User: The target is an XRE-family DNA-binding transcriptional regulator from an unclassified Prevotella, possibly just one domain of it. The site spans helices and their adjoining loops, and the binder is an antibody Fv.

Target sequence: MTDRDETRRRIGLRIAEIRAARKISQTQLAGLTGIKQGNISRIELGRYSVGLDTLETIARALGCTVDFVEAGE

Starting design: VH: EVQLVESGGGLIQPGGSLRLSCSASEFSFGKYLNTWVRQAPGKGLEWVSIINLLSGTNYADSVKGRFSISRDDSRNTLYLQMNSLRAEDTAVYYCARLVLTFDSSGRANPYLIWGQGTMVTVSS VL: QSALTQPPSASGSPGQSVTISCTGTRSDIGDLSHLSWYQQHPGKAPKLIISEGSIRASGVPARFSGSKSGNRASLTVSGLQTEDEADYYCSSINLSDRTIVFGTGTKVTVL

Structure prediction before any mutation:
Amino acid sequence: MTDRDETRRRIGLRIAEIRAARKISQTQLAGLTGIKQGNISRIELGRYSVGLDTLETIARALGCTVDFVEAGE
Amino acid sequence: EVQLVESGGGLIQPGGSLRLSCSASEFSFGKYLNTWVRQAPGKGLEWVSIINLLSGTNYADSVKGRFSISRDDSRNTLYLQMNSLRAEDTAVYYCARLVLTFDSSGRANPYLIWGQGTMVTVSS
Amino acid sequence: QSALTQPPSASGSPGQSVTISCTGTRSDIGDLSHLSWYQQHPGKAPKLIISEGSIRASGVPARFSGSKSGNRASLTVSGLQTEDEADYYCSSINLSDRTIVFGTGTKVTVL
Repeated sequence: MTDRDETRRRIGLRIAEIRAARKISQTQLAGLTGIKQGNISRIELGRYSVGLDTLETIARALGCTVDFVEAGE
Repeated sequence: EVQLVESGGGLIQPGGSLRLSCSASEFSFGKYLNTWVRQAPGKGLEWVSIINLLSGTNYADSVKGRFSISRDDSRNTLYLQMNSLRAEDTAVYYCARLVLTFDSSGRANPYLIWGQGTMVTVSS
Repeated sequence: QSALTQPPSASGSPGQSVTISCTGTRSDIGDLSHLSWYQQHPGKAPKLIISEGSIRASGVPARFSGSKSGNRASLTVSGLQTEDEADYYCSSINLSDRTIVFGTGTKVTVL
């Protein structure tokens, strides 16, 4: 469904933006997390549906937390 | 402030085994990369091993195949299993945590914080 | 990776400046990544002084400063005081490989 595809792309882009702000390369994020660099690339491009534990691991490496944002903000 | 406390050091014969433990004042080993660093008497600091967030490991060449780093997130404890010990393994062993902070421009700023060390003596 | 090279010792009188170098041993390795400096008093654990080549840790006096260019970094202690007598180690962290390299260490003596 397009809504799931859009969410994957949006979250993937957000991960890439935060990582770039930290000046952490994809290979460095792979070293920090233990996620293979190719999978990080696919996640950032929205080509991967990641489980919550993997998303939380990426968030920890980037100094972030995972949470819900209420709609209609 | 996080405090790291090592234990399990002592006197052991060459060829013996020993397991070091490290505990933290906060429950969060799984949130950080964790390392062991050693210092032989009168010598400099030598990195020994590291474990990352999903338990990927790396080791100094001098200990590969003999030492194994692990952690137990439910007990919030880091371990170093040391097998086939040699006289040159005699050192103070520090538990050290790789902390990642972010500077004013948002850049990652990694560095180590250290426990007080535990002494391992390998002697016949 | 090879150890980072530091002079084995440096000395100065109170109030003087001391500069400690830290140099990578291979030109083809490139920059000193995530370069930090640690102070170690006798019998104590190392303590962070400088991270990322130049960022002072919380509570570290402004007389400690660091710089980095290429494969060489420097730690300068200005206004040298007796409590600055310690061993100093630089360190490089490679996040991609999950490796850490320390310098050979410098003993600073206050005369």

How do they meet?

Expert: All structures and binding effects here come from computation, not measurement. With each chain numbered sequentially, VH CDR-H2 lies along target Gly31 to Gly34, CDR-H1 reaches Arg60, and CDR-H3 covers Arg22 to Ile24, Leu62 and Gly63. VL CDR-L3 meets Thr27, Gln28, Gly31 and Leu32. Each variant is built on, and compared with, the best design so far.

User: What happens with VH N52Q and R107S?

Expert: VH Asn52 hydrogen-bonds to the target's Gly31 backbone and touches Leu32, while VH Arg107 lies against the similarly charged Lys23. The modelled interface deteriorates. Gln52 bonds to the Ala30 and Gly31 backbones but leaves Leu32, and Ser107 bonds to Lys23. The lost packing may outweigh the new bonds, though neither substitution is isolated.

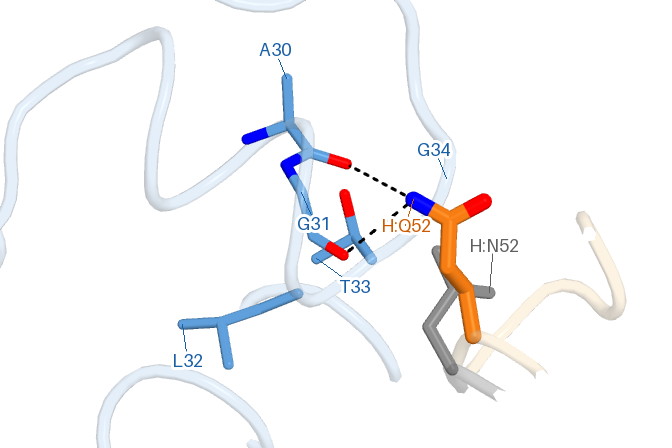
VH N52Q near target Ala30 to Gly34, with the old side chain gray, the new one orange and target residues blue. Here and below, any dashes link polar atoms that lie close in one sampled model; the text follows the consensus of the predictions, so the two can differ.

User: What about VH A108D with VL H34S?

Expert: VH Ala108 shares a backbone hydrogen bond with target Arg22 and touches Ile24; VL His34 only grazes Gln28. Computed binding goes down sharply, and no reliable pose emerges. A charge beside nonpolar Ile24 could be costly, but the VL substitution may contribute too.

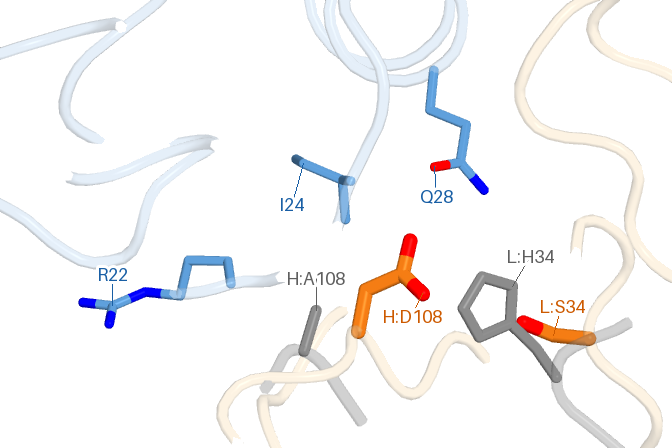
VH A108D and VL H34S with target Arg22, Ile24 and Gln28.

User: And VH L54N alone?

Expert: VH Leu54 bonds backbone to backbone with target Thr33 and rests against Thr33, Gly34 and Thr57. The modelled interface deteriorates severely, leaving the antibody's placement uncertain. Asparagine is similar in size but polar, which suggests that nonpolar packing matters here.

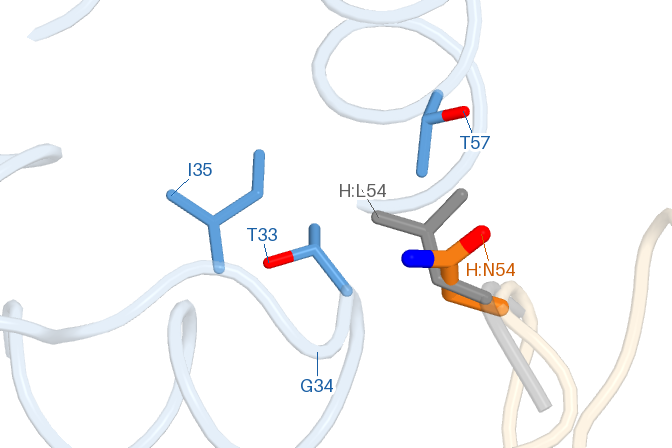
VH L54N beside target Thr33, Gly34, Ile35 and Thr57.

User: Suppose it is VH L54M, together with R107Y?

Expert: These replace the leucine on target Thr33, Gly34 and Thr57 and the arginine beside Lys23. Computed binding goes down a long way, without a dependable pose. Methionine is nonpolar but unbranched, so shape may count, unless the bulky tyrosine is responsible.

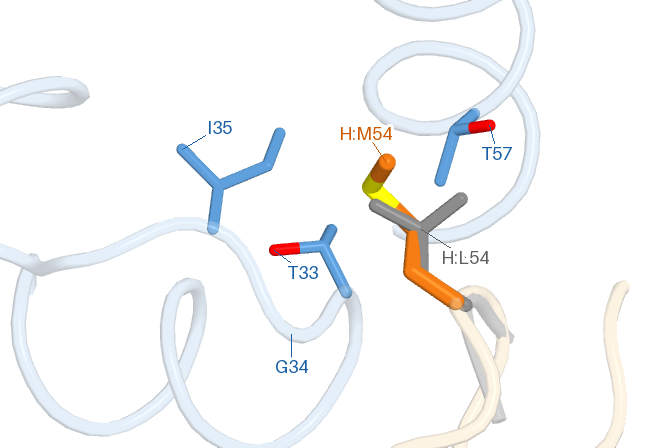
VH L54M beside target Thr33, Gly34, Ile35 and Thr57.

User: How does VH L53R fare?

Expert: VH Leu53 makes a backbone hydrogen bond with target Leu32 and nestles among Leu32, Thr33, Thr57 and Ala61. The modelled interface deteriorates greatly, and the complex cannot be placed with confidence. A long, charged side chain probably suits this largely nonpolar patch poorly, especially with target Arg60 nearby.

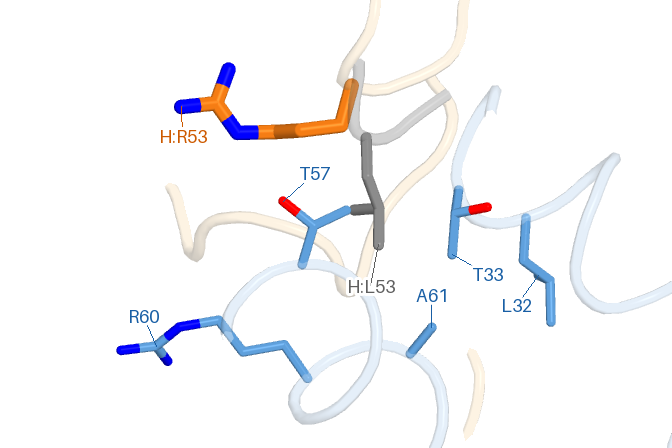
VH L53R among target Leu32, Thr33, Thr57, Arg60 and Ala61.

User: What does VH G106L do?

Expert: VH Gly106 just brushes target Ala21 and Arg22. With leucine there, computed binding goes down. The new side chain hardly reaches them either, although VH Leu54 picks up target Ile35. The contacts don't explain the loss; perhaps the loop needs glycine's flexibility.

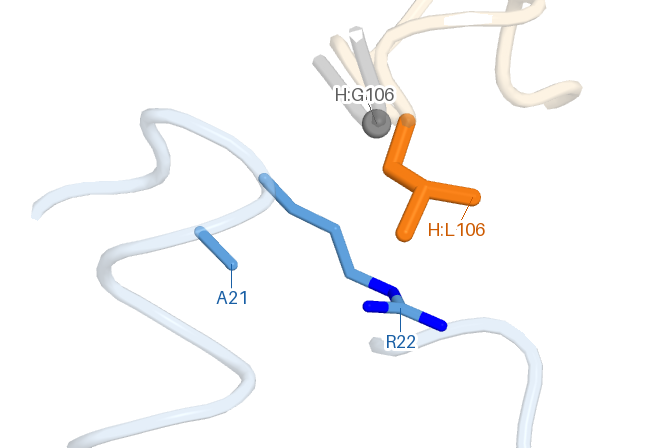
VH G106L near target Ala21 and Arg22.

User: And VH F102L?

Expert: VH Phe102 lies against target Arg22, Leu62 and Gly63. Computed binding goes down steeply, and no trustworthy pose remains. Leucine stays nonpolar but presumably cannot replace the broad ring, a shape well suited to lying against arginine.

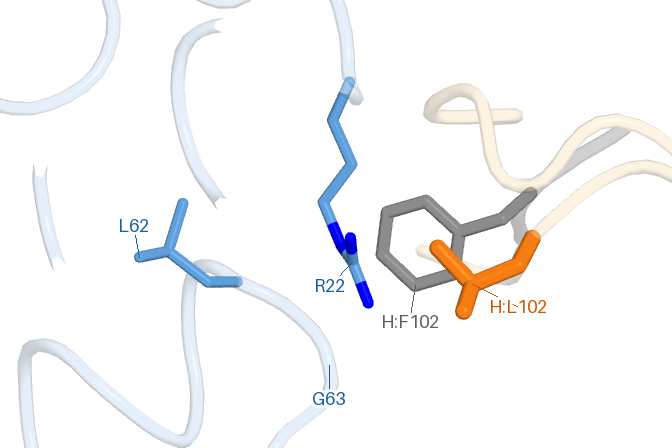
VH F102L with target Arg22, Leu62 and Gly63.

User: What about VH F102M combined with G30S?

Expert: Besides removing that ring from target Arg22, Leu62 and Gly63, this alters VH Gly30, whose backbone bonds to Arg60. The modelled interface deteriorates badly, with the pose unresolved. That fits a need for the ring, though the serine's share is unknown.

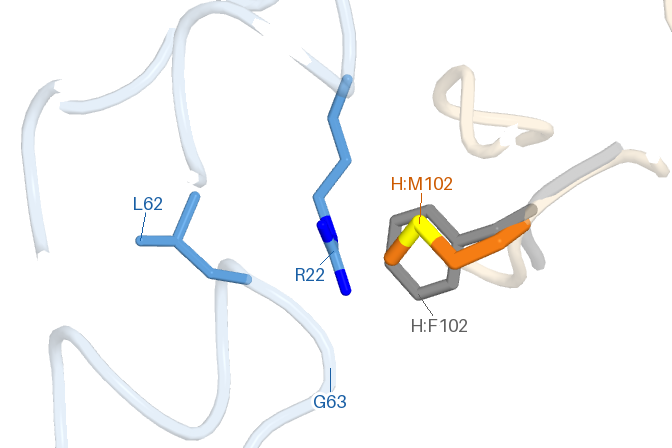
VH F102M with target Arg22, Leu62 and Gly63.

User: How do VH L54H and L100M turn out?

Expert: VH Leu54 covers target Thr33, Gly34 and Thr57, whereas VH Leu100 only skims Ile24, Leu32 and Ala61. Here the modelled interface deteriorates. Met100 settles against Leu32, but His54 keeps only Thr57 and loses the Thr33 backbone bond. VH Asn52 also leaves Leu32, and VL Ser96 loses its bond to Thr27. A loosened CDR-H2 is a plausible cause.

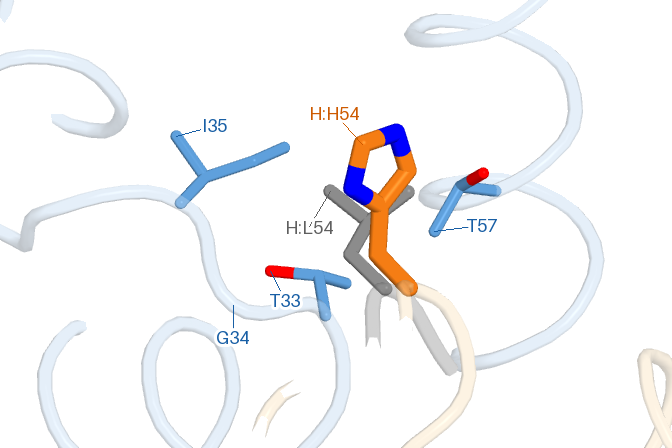
VH L54H beside target Thr33, Gly34, Ile35 and Thr57.

User: What happens with VH G106N and R107S?

Expert: VH Gly106 has only faint contact with target Ala21 and Arg22, and VH Arg107 sits against Lys23. Computed binding goes down. Yet Asn106 hydrogen-bonds to Arg22, Ser107 bonds to Lys23, and VH Leu54 gains Ile35. Losing glycine's flexibility or arginine's packing may cost more than these contacts return.

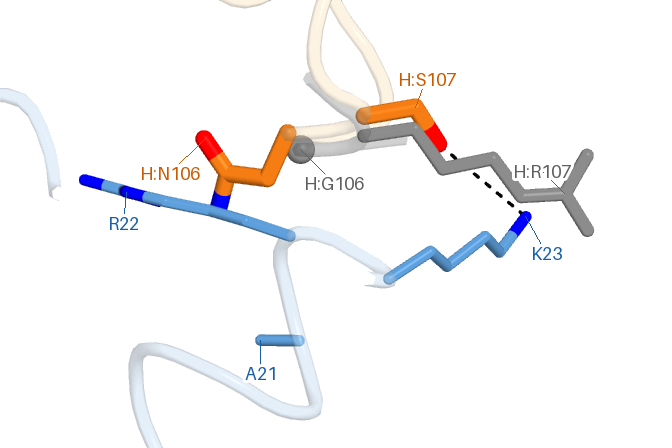
VH G106N and R107S with target Ala21, Arg22 and Lys23.

User: And VH N52T?

Expert: VH Asn52 supplies a hydrogen bond to the target's Gly31 backbone and contact with Leu32. The modelled interface deteriorates drastically, and no convincing pose is found. Threonine is shorter and branched, and the earlier glutamine is longer, so asparagine's particular reach may be what fits.

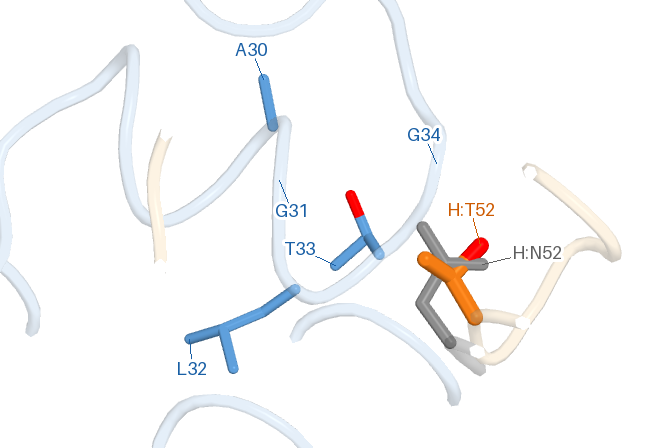
VH N52T near target Ala30 to Gly34.

User: What does VL R98M do?

Expert: VL Arg98 leans on target Gly31. Computed binding goes up, making this the best design so far. Met98 keeps that contact, VH Leu54 gains Ile35, and VL Ser96 loses its Thr27 bond. The Ile35 contact also appears in losing variants, so a likelier reason is that methionine covers Gly31 without bringing an unpaired charge.

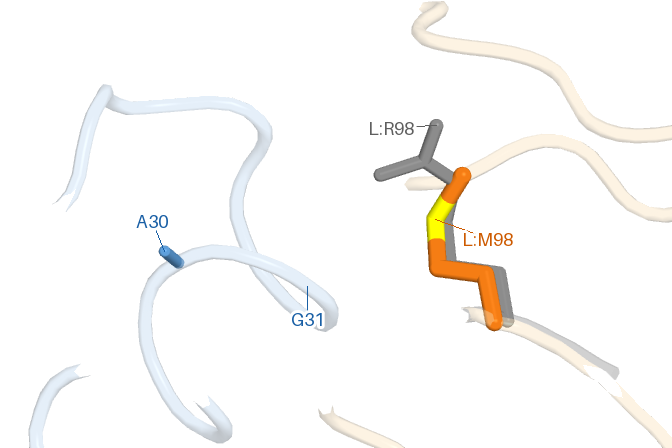
VL R98M near target Ala30 and Gly31.

User: With VL Met98 carried forward, what about VH L54Q?

Expert: VH Leu54 now touches target Thr33, Gly34, Ile35 and Thr57, and bonds to the Thr33 backbone. The modelled interface deteriorates. Gln54 preserves the bond and touches Thr33 and Thr57, but lets go of Gly34 and Ile35. The backbone bond alone seems insufficient without leucine's packing.

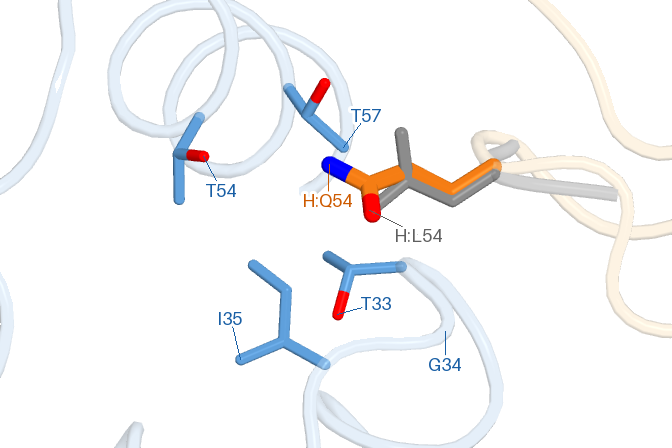
VH L54Q with target Thr33, Gly34, Ile35, Thr54 and Thr57.

User: How about VH K31V with A108F?

Expert: VH Lys31 rests on target Arg60, and VH Ala108 touches Ile24 while bonding to the Arg22 backbone. The modelled interface improves, and both substitutions are kept. Val31 still meets Arg60, and Phe108 adds Leu32 to alanine's contacts. VL Ser96 regains its Thr27 bond, while VH Gly30 loses its bond to Arg60. Fuller nonpolar packing and less positive charge beside Arg60 could each help, but their effects cannot be separated.

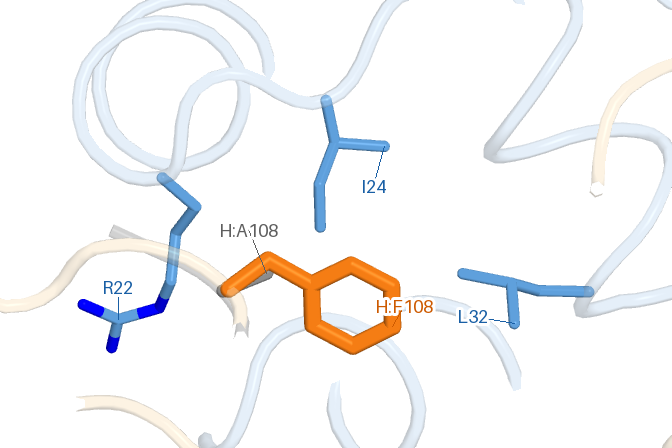
VH A108F with target Arg22, Ile24 and Leu32.

User: What comes of VH L54N paired with L100I?

Expert: VH Leu54 spans target Thr33 to Ile35 and Thr57, and VH Leu100 now rests on Leu32. Computed binding goes down. Ile100 retains Leu32, but Asn54 loses the backbone bond and merely grazes Thr33 and Gly34, while VH Leu53 stops packing against Thr33. Given its earlier result alone, asparagine is the likelier cause.

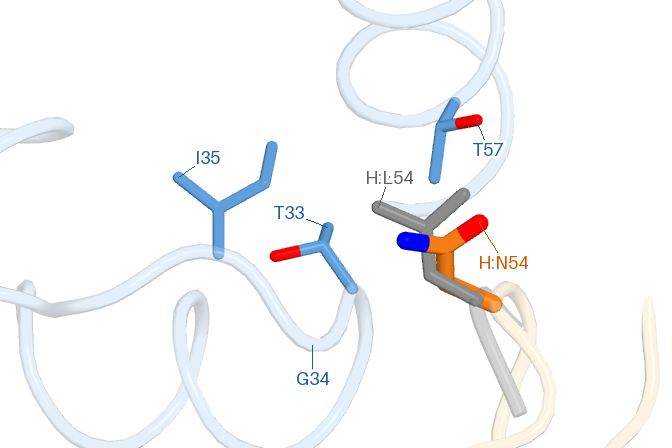
VH L54N beside target Thr33, Gly34, Ile35 and Thr57.

User: And VH F102V with F108R?

Expert: VH Phe102 covers target Arg22, Leu62 and Gly63; VH Phe108 covers Ile24 and Leu32 and bonds to the Arg22 backbone. Computed binding goes down heavily. Val102 keeps only Arg22. Arg108 still touches Ile24 and bonds to the Ala61 backbone, but gives up Leu32 and the Arg22 bond, and sets its charge against Arg22. VL His34 and Ser96 lose bonds to Gln28 and Thr27, respectively. Lost ring packing and repulsion probably both contribute.

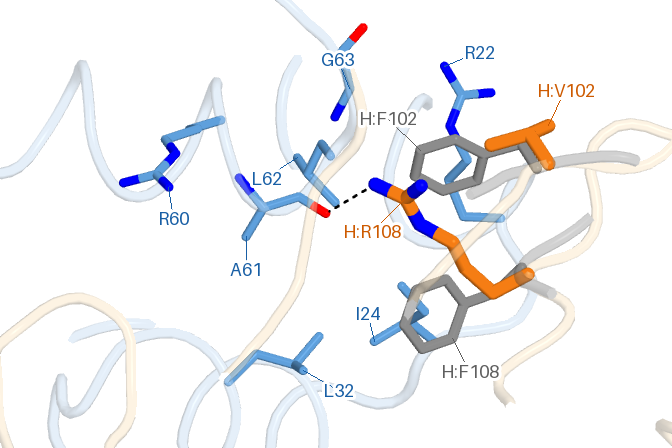
VH F102V and F108R with target Arg22, Ile24, Leu32 and Arg60 to Gly63.

User: What about VH G30N with L100I?

Expert: VH Gly30 now has no consistent contact with the target, and VH Leu100 touches Leu32. The modelled interface improves, so this pair is carried forward. Asn30 makes no lasting contact either, and Ile100 still touches Leu32. The contacts leave the gain unexplained; a subtle change in loop shape is possible.

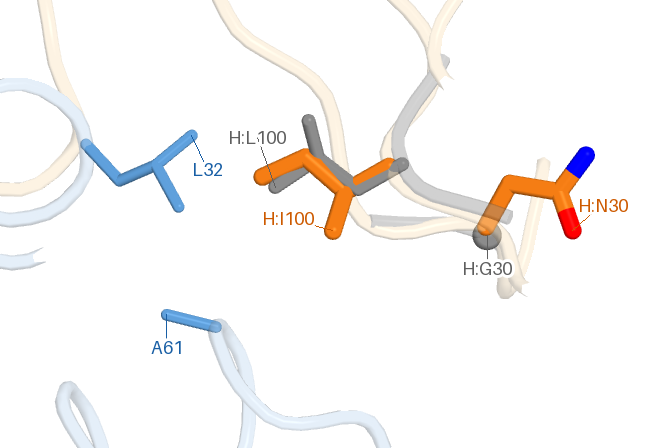
VH G30N and L100I, shown with target Leu32 and Ala61.

User: How does VH L54N fare with VL M98R?

Expert: VH Leu54 holds target Thr33 to Ile35 and Thr57, and VL Met98 covers Gly31. Computed binding goes down sharply, with no credible pose. Each substitution runs against an earlier single comparison, so lost packing and restored charge may both count.

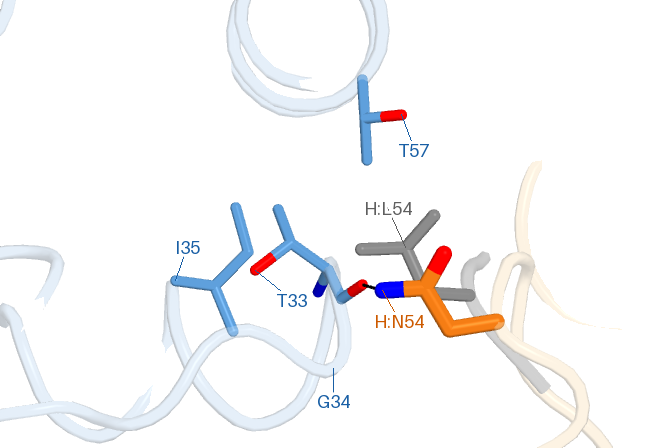
VH L54N beside target Thr33, Gly34, Ile35 and Thr57.

User: Which design is best overall?

Expert: It carries VH G30N, K31V, L100I and A108F, plus VL R98M. Its interface is confidently modelled, and its predicted binding is far better than the starting design's.

Final design: VH: EVQLVESGGGLIQPGGSLRLSCSASEFSFNVYLNTWVRQAPGKGLEWVSIINLLSGTNYADSVKGRFSISRDDSRNTLYLQMNSLRAEDTAVYYCARLVITFDSSGRFNPYLIWGQGTMVTVSS VL: QSALTQPPSASGSPGQSVTISCTGTRSDIGDLSHLSWYQQHPGKAPKLIISEGSIRASGVPARFSGSKSGNRASLTVSGLQTEDEADYYCSSINLSDMTIVFGTGTKVTVL

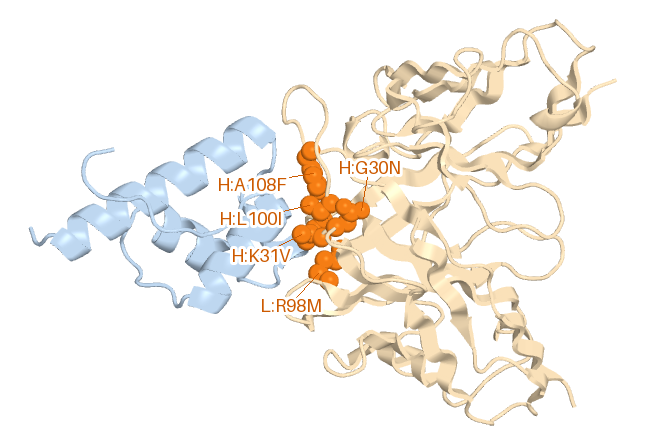
The whole final complex, with the target pale blue, the binder pale orange and side chains that differ from the start as orange spheres.

User: So what does this target want from a binder?

Expert: The predictions favor nonpolar packing around target Leu32, supported by backbone hydrogen bonds. In CDR-H2, that means VH Asn52 bonding to Gly31, with leucines at VH 53 and 54 pairing with the Leu32 and Thr33 backbones and reaching Thr57. In CDR-H3, they favor phenylalanine at VH 102 against Arg22, Leu62 and Gly63, and flexible glycine at VH 106. VL 98 does better with neutral methionine over Gly31. Phenylalanine at VH 108, valine at VH 31, isoleucine at VH 100 and asparagine at VH 30 are supported only in pairs.

The predictions discourage polar replacements at VH 54, smaller side chains at VH 102, and charges at VH 53 or, less certainly, VH 108. Extra hydrogen bonds do not guarantee a gain, and no variant replacing VH Arg107 improves computed binding, despite its closeness to the target's positive Lys23.